Fitting a minibinder to 5-hydroxyisourate hydrolase

The site on 5-hydroxyisourate hydrolase considered here poses a problem of mixed chemistry. Its strands and loops put leucines and a tyrosine alongside histidines, arginines and exposed backbone, so a binder must cover nonpolar surface without stranding polar groups. All structures and binding outcomes below are computed, and none has been checked by experiment.

Target sequence: MSRSHITTHVLDTGTGRPAVGVSARLDRQTPDGWQEVAEGTTDDDGRITSLGPEALEAGTYRIDFETGSYFAAANTETFFPSVSLIFELTDPAQHYHVPLLISPFAYSTYRGS

Starting binder sequence: HKYDIEQRQTIFDDPDSDLYIVLFRFFDKKNLKNPLVIVIFFVPKKDFEKIIDIFTEEAIKKFEKWLENQ

Co-folded model of the target and the binder:
């Protein structure tokens, strides 16, 4: 069972369904700014399980979700053109799942144990 | 009542998390496209069976309070 070190899951809380076809970009912070690590798109279950390598170094990471395009494809107005989540990968021995809940005018994320 | 209400519950099981996401959506039956109220709970999977009825009651209470102001 092979999956990337960082995974995500996007749920559309307005429709109550997975958010399918949401594009995302994963970057790692460097002294010169952000360096792209990977890109991915949510599958039919709203998941990205191949977002970069299976092992990453400790560091600060950012996932940028193209949520504006997702809602535009559904002819739905949204306040947010995109959503960016910045988080710390402090223990490379652990897996990091970074989920996103979206609706046109609100979003949230969480960290399970 | 001002609205003819339909309630929908969705439980999202994120296999990479120790939480269920419990989503309650309340609709006016005249408009099933846009919910009137959305309530979201993050529920530890280990405690789900013990507390889901409590969370359901809280969602209904929150919705009924919203209705009182309409």
């Amino acid at each position: 069972m092979s999956r990337s070190h960082i995974t995500t899951h996007v749920l559309d809380t307005g429709t109550g369904r997975p958010a399918v076809g949401v594009s995302a970009r994963l970057d790692r912070q460097t002294p010169d700014g952000w360096q792209e690590v990977a890109e991915g798109t949510t599958d039919d279950d709203g998941r990205i399980t191949s977002l970069g390598p299976e092992a990453l170094e400790a560091g600060t990471y950012r996932i940028d979700f193209e949520t504006g395009s997702y809602f535009a494809a559904a002819n739905t107005e949204t306040f947010f053109p995109s959503v960016s989540l910045i988080f710390e990968l402090t223990d490379p021995a652990q897996h990091y799942h970074v989920p996103l809940l979206i609706s046109p005018f609100a979003y949230s994320t969480y960290r399970g144990s | 009542h001002k609205y003819d209400i339909e309630q929908r519950q969705t439980i999202f099981d994120d296999p990479d998390s120790d939480l269920y996401i419990v989503l309650f959506r309340f609709f006016d039956k005249k408009n099933l496209k846009n919910p009137l109220v959305i309530v979201i709970f993050f529920v530890p999977k280990k405690d789900f069976e013990k507390i889901i009825d409590i969370f359901t009651e809280e969602a209904i209470k929150k919705f009924e309070k919203w209705l009182e102001n309409q």

The 70-residue binder meets the site with three strands and a loop. Each step makes replacements in the template, the best binder so far.

We begin with D14N/D16E/R25H. The binder's Asp14 hydrogen-bonds to the target's His97 and Tyr110, its Asp16 pairs with target Arg3 and rests on His97, and its Arg25 hydrogen-bonds to the target backbone at Gly14 and Thr15. The variant's predicted binding falls far short of the template's. No reliable pose emerges. Disturbing several polar contacts together may be too much, but the blame cannot be divided.

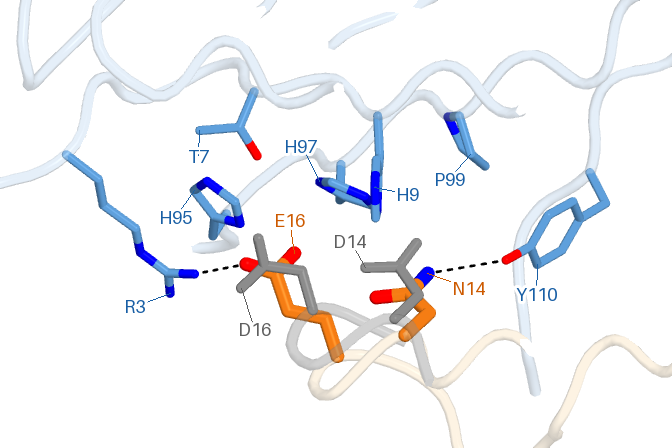
D14N and D16E near target Arg3, His97 and Tyr110, with old side chains gray, new ones orange and target residues blue, as in all the close-ups. Only one of the repeated predictions is pictured each time, with dashes for its possible hydrogen bonds; the text counts only contacts that most of the models share.

L23S changes a second-strand leucine that lies against the target's Thr13. The predicted outcome, compared with the template, is a loss. The binder's placement becomes uncertain. Serine is small and polar, and probably cannot cover the threonine's methyl group as leucine does.

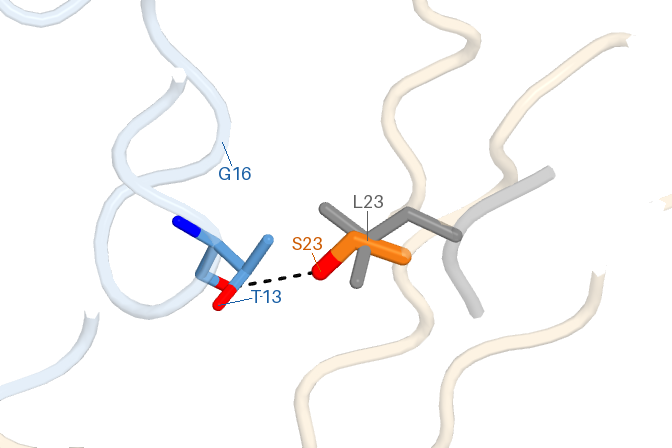
L23S beside target Thr13 and Gly16.

F12R/F42H replaces two binder phenylalanines, Phe12 against the target's His9 and Leu11, and Phe42 against its Leu101 and Tyr110. The pair appears to impair predicted binding severely. No dependable complex results, plausibly because both replacements bring polar groups to the target's leucines.

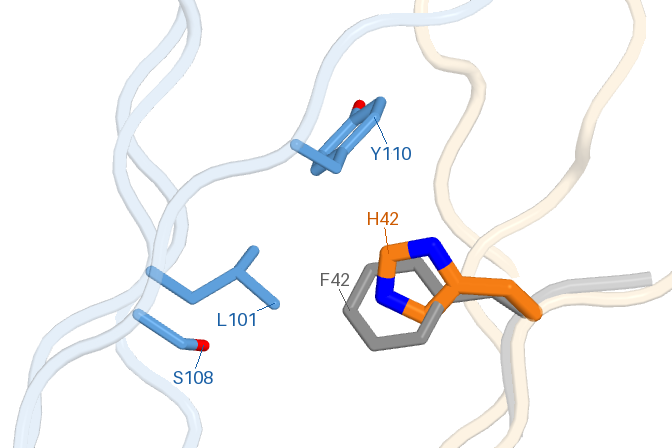
F42H near target Leu101 and Tyr110, with the variant laid onto the template's pose.

D18S shortens a binder aspartate that rests on the target's last residues, Gly112 and Ser113. Here is what it does: it leaves predicted affinity about unchanged. The serine hydrogen-bonds to the backbone of Gly112, apparently an even trade, and the template stays.

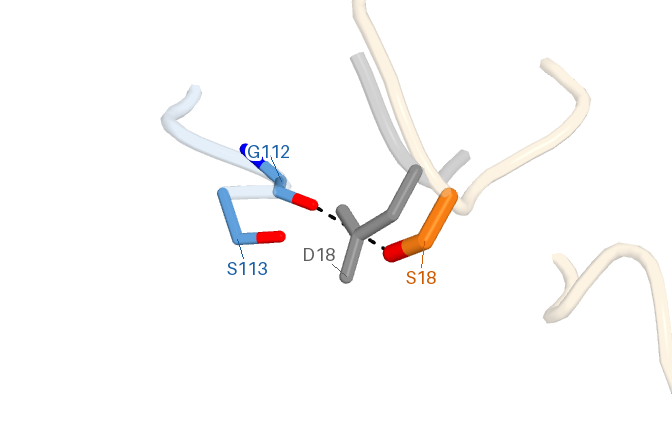
D18S beside target Gly112 and Ser113.

In D16E/L19K/E49D, the binder's Asp16 starts against target Arg3 and His97, Leu19 against target Tyr110, and the helical Glu49 without a lasting contact. With these replacements, modelled binding stays where it was. Glu16 keeps the aspartate's partners, Lys19 lets go of Tyr110, and Asp49 remains uninvolved. The binder's Ile38 and Ile40 gain packing on target Thr13 and Leu101 respectively, perhaps in compensation. Nothing is carried forward.

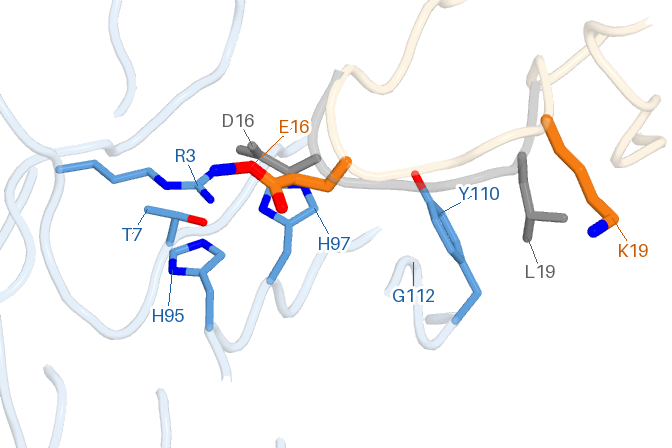
D16E and L19K near target Arg3, His97 and Tyr110.

R25N removes the binder arginine that bonds to the target backbone at Gly14 and Thr15. The takeaway is that predicted binding holds steady. Asparagine bonds to the backbone of target Thr13 instead, and small contacts appear elsewhere, including binder Pro35 on target Gly14. A positive charge therefore seems dispensable here, though the template keeps its arginine.

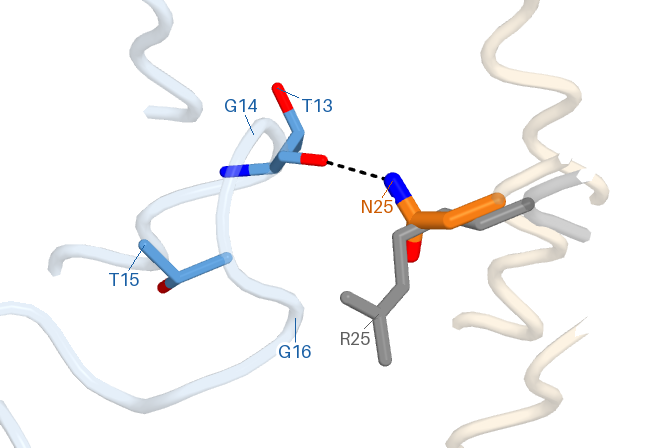
R25N beside the target's Thr13 to Gly16.

D16E/F42L alters the binder aspartate at target Arg3 and His97, and the phenylalanine on target Leu101 and Tyr110. The variant's predicted binding outperforms the template's, and it becomes the new template. Glu16 retains the salt bridge and adds hydrogen bonds to target Thr7 and His95, while Leu42 touches only Tyr110. Binder Asp14 trades its bond to target Tyr110 for one to His9. Glutamate's extra reach may help, but D16E has also appeared without any gain, so the credit belongs to the pair.

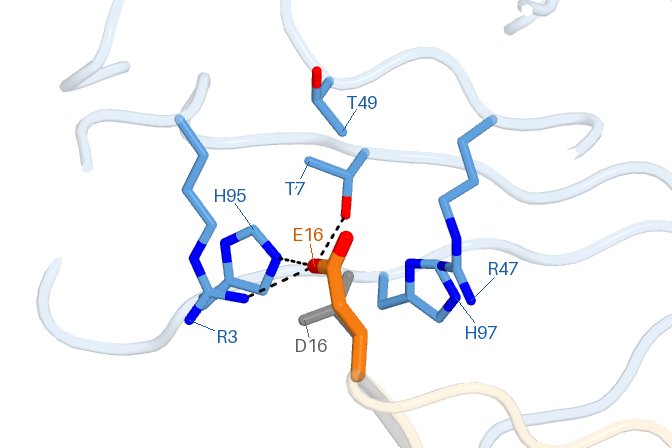
D16E among target Arg3, Thr7, His95 and His97.

E16I/L23A replaces that well-connected glutamate along with the binder leucine on target Thr13. Against the template, the computed outcome is a heavy loss. The pose is unresolved. Isoleucine's side chain can form neither salt bridges nor hydrogen bonds, and alanine covers little surface, so both may contribute.

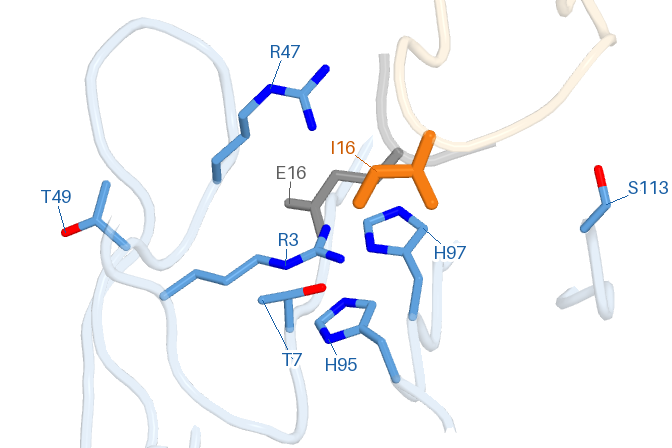
E16I near target Arg3, Thr7, His95 and His97.

D13Y/R25W/P35A changes the binder's Asp13, which grazes target Arg47, its backbone-binding Arg25, and its Pro35, which brushes target Gly14. The combination appears to weaken predicted binding sharply. No trustworthy pose is found. Two bulky rings might crowd the interface, or losing proline might loosen its loop.

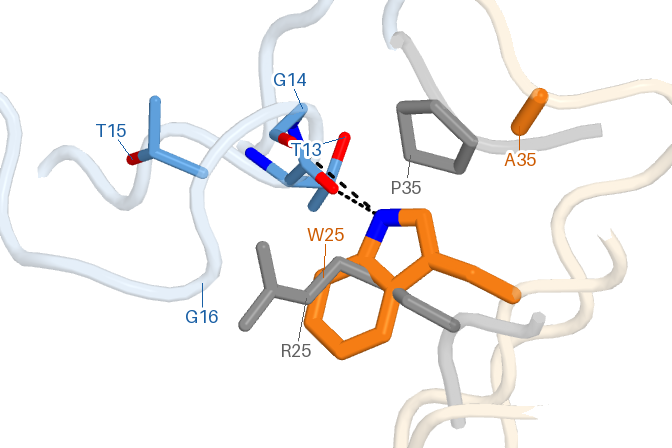
R25W and P35A near target Thr13, Gly14 and Thr15.

Next is D14E/L19M/I38V. The binder's Asp14 now engages target His9, His97 and Arg47, Leu19 rests on target Tyr110 and Gly112, and Ile38 on target Thr13. This set lowers predicted affinity. The model settles on no clear arrangement. Each replacement preserves chemical class, which suggests that length and shape matter somewhere among the three.

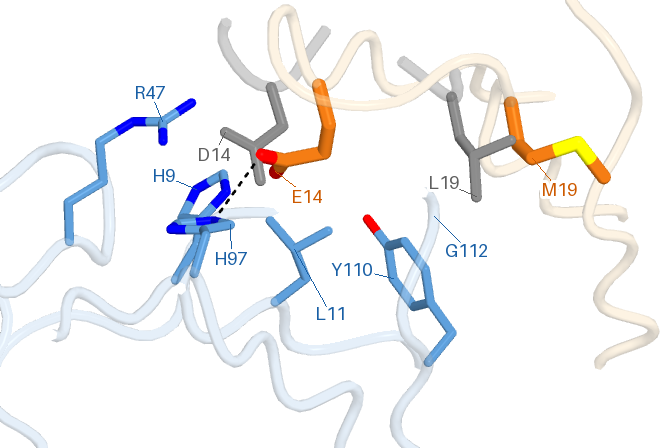
D14E and L19M near target His9, Arg47, His97 and Tyr110.

F12Q/E16Y/D18S affects the binder's Phe12, now on target Leu11, Gly16 and Arg17, its Glu16 at target Arg3, Thr7, His95 and His97, and its Asp18, lightly touching the target's tail. Here, modelled binding gets much worse. The complex is poorly defined. Since D18S was tolerated earlier, suspicion falls on the lost nonpolar ring and the lost charge at 16.

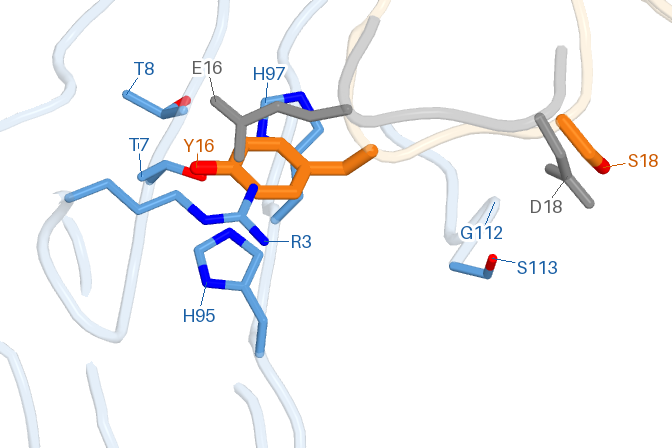
E16Y and D18S near target Arg3, His97 and Ser113, with the variant laid onto the template's pose.

E16Q/L23S neutralizes the binder glutamate paired with target Arg3 and again removes the leucine on target Thr13. The takeaway is that predicted binding deteriorates badly. No credible pose remains. L23S alone cost less, on an earlier template, hinting that an amide cannot stand in for the acid at 16.

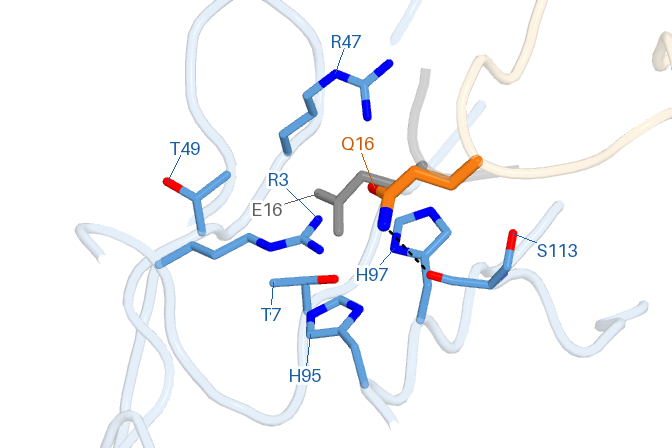
E16Q near target Arg3, Thr7, His95 and His97.

F12M exchanges the binder's ring on target Leu11, Gly16 and Arg17 for a flexible chain. Its predicted binding surpasses the template's, and Met12 is kept. Methionine lies on Leu11 and Gly16, while binder Asp14 regains target Tyr110 and gives up Arg47. A pliable nonpolar side chain may let the strand settle better, and this time a single replacement earns the credit.

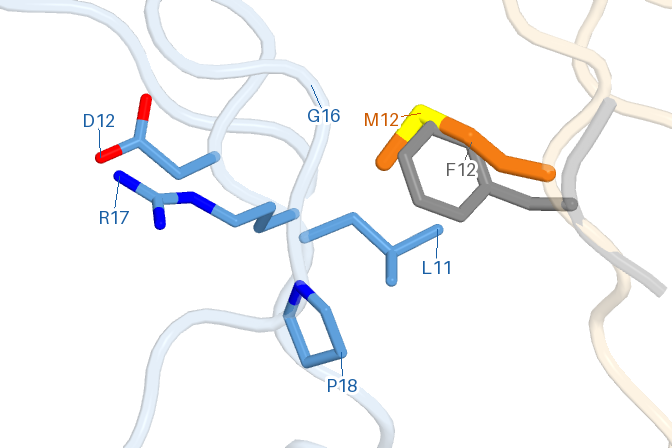
F12M beside target Leu11, Gly16 and Arg17.

In E16Q/D18Y/P35L, the binder's Glu16 starts with salt bridges to target Arg3 and Arg47, Asp18 with hydrogen bonds to target Ser113, and Pro35 just reaching target Gly14. The predicted outcome relative to the template is a large loss. The binder cannot be placed with confidence. Removing the charge at 16 is again a likely cause, though the two bulkier residues could also interfere.

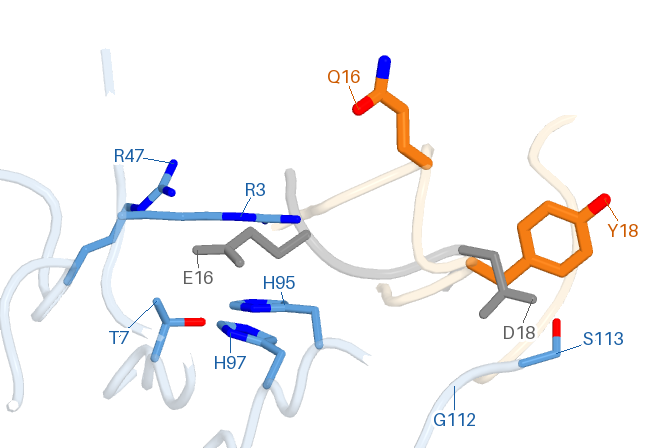
E16Q and D18Y near target Arg3, Arg47 and Ser113, with the variant laid onto the template's pose.

Q7L/I40N changes the binder's Gln7, which has no persistent target contact, and its Ile40, which sits on target Thr13. The pair appears to improve predicted binding, and both are kept. Leu7 stays clear of the target, and Asn40 only skims Thr13 and Leu101. Binder Met12 gains target Arg17, but Asp14 and Asp18 lose some contacts. These shifts do not explain the gain.

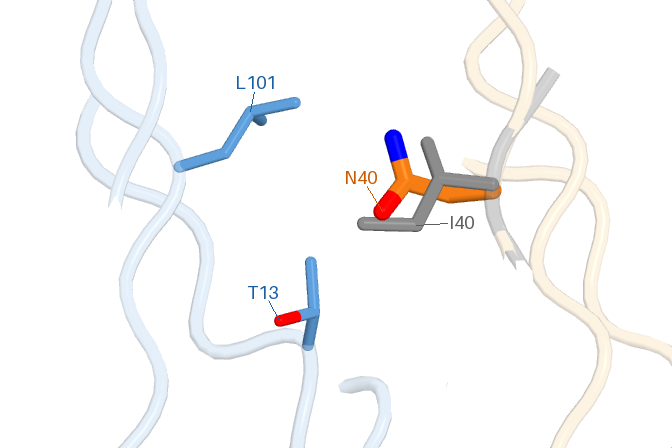
I40N near target Thr13 and Leu101.

P15D replaces a binder loop proline in faint contact with target His9 and Arg47. What this does is lower predicted affinity. Asp15 forms a salt bridge with Arg47, and binder Asp14 recovers target Tyr110, but binder Glu16 loses its own bridge to Arg47. The arginine has merely changed partners, and giving up proline's rigidity may carry a cost.

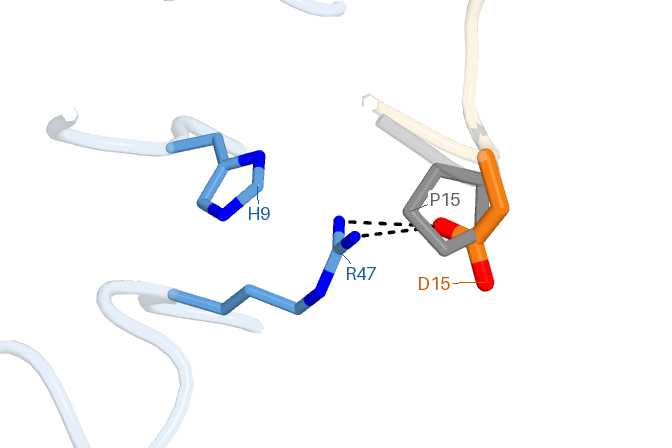
P15D beside target His9 and Arg47.

P15D/K45P/E58K replaces the same proline along with the binder's helical Lys45 and Glu58, neither in steady contact with the target. Now modelled binding gets better, and all three enter the template. Asp15 again takes Arg47 from Glu16, and Pro45 and Lys58 stay off the target. Since P15D alone was unfavorable, the helix replacements make the difference, perhaps through the binder's own fold; the contacts do not show how.

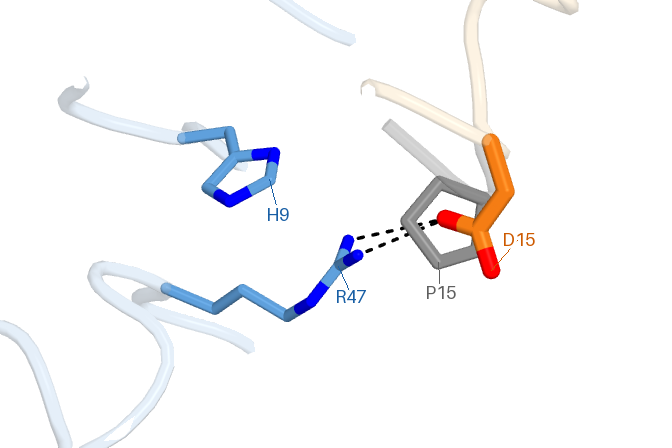
P15D, in the variant that also carries K45P/E58K, beside target His9 and Arg47.

T10I/L23V/R25S alters the binder's Thr10 on target Gly16, Leu23 on target Thr13, and Arg25 at the target's Gly14 and Thr15 backbone. The takeaway is that predicted binding deteriorates steeply. Ile10 and Val23 keep their partners, but Ser25 hardly reaches Thr13. Unlike asparagine earlier, it supplies no substitute backbone bond, which may account for part of the loss.

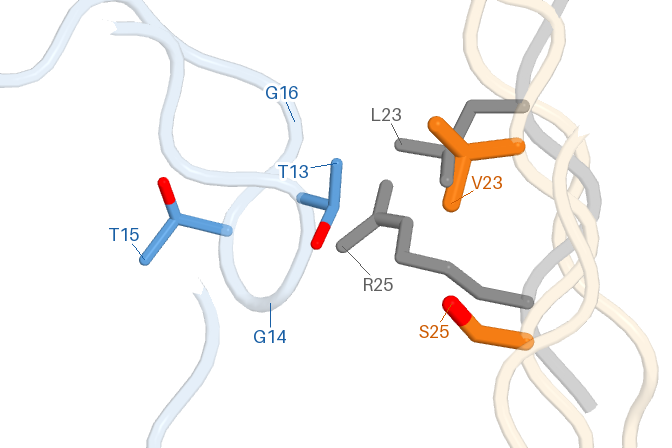
R25S and L23V beside the target's Thr13 to Gly16.

D18N/I51E/E64N changes the binder's Asp18, by now without a stable target contact, and the equally uninvolved helical Ile51 and Glu64. The variant's predicted binding outperforms the template's, and all three are kept. Asn18 just brushes target Ser113, and the other two make no lasting contact, so the contacts offer little explanation.

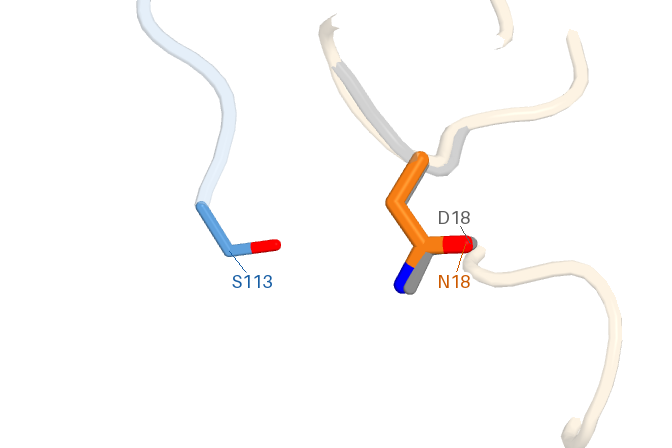
D18N beside target Ser113.

This variant is the best overall, with a confidently modelled interface and far better predicted binding than the start. It carries Q7L/F12M/P15D/D16E/D18N/I40N/F42L/K45P/I51E/E58K/E64N.

Final binder sequence: HKYDIELRQTIMDDDESNLYIVLFRFFDKKNLKNPLVIVNFLVPPKDFEKEIDIFTEKAIKKFNKWLENQ

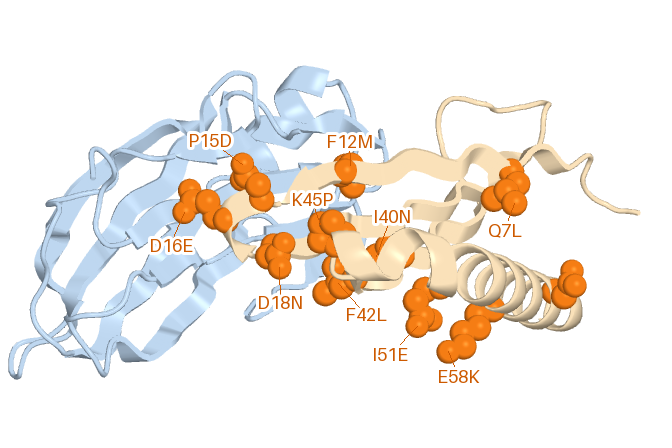
The final complex, with the target pale blue, the binder pale orange and side chains that differ from the start as orange spheres.

What the predictions favor against this target is an acidic stretch flanked by nonpolar packing. The binder's Asp14 bonds to target His9, His97 and Tyr110, and its Glu16 to target Arg3, Thr7 and His95. Every variant without an acid at 16 fares far worse, although each carries other replacements too. Binder Asp15 pairs with target Arg47, but is favored only in company with the helix changes.

For packing, the predictions favor methionine at binder position 12, over target Leu11 and Gly16, and leucine at 23, on target Thr13. The binder's Ile21 covers target Leu11 and Leu101, Ile38 adds to Thr13, and Leu19 and Leu42 meet Tyr110. Binder position 25 seems to need a side chain that hydrogen-bonds to the target backbone from Thr13 to Thr15, as arginine and asparagine do, while position 18 accepts small polar residues.

The predictions argue against shrinking binder Leu23, neutralizing Glu16 and, more tentatively, putting polar residues at 12. They also caution against judging a replacement by its new salt bridge alone, since another residue may be giving one up.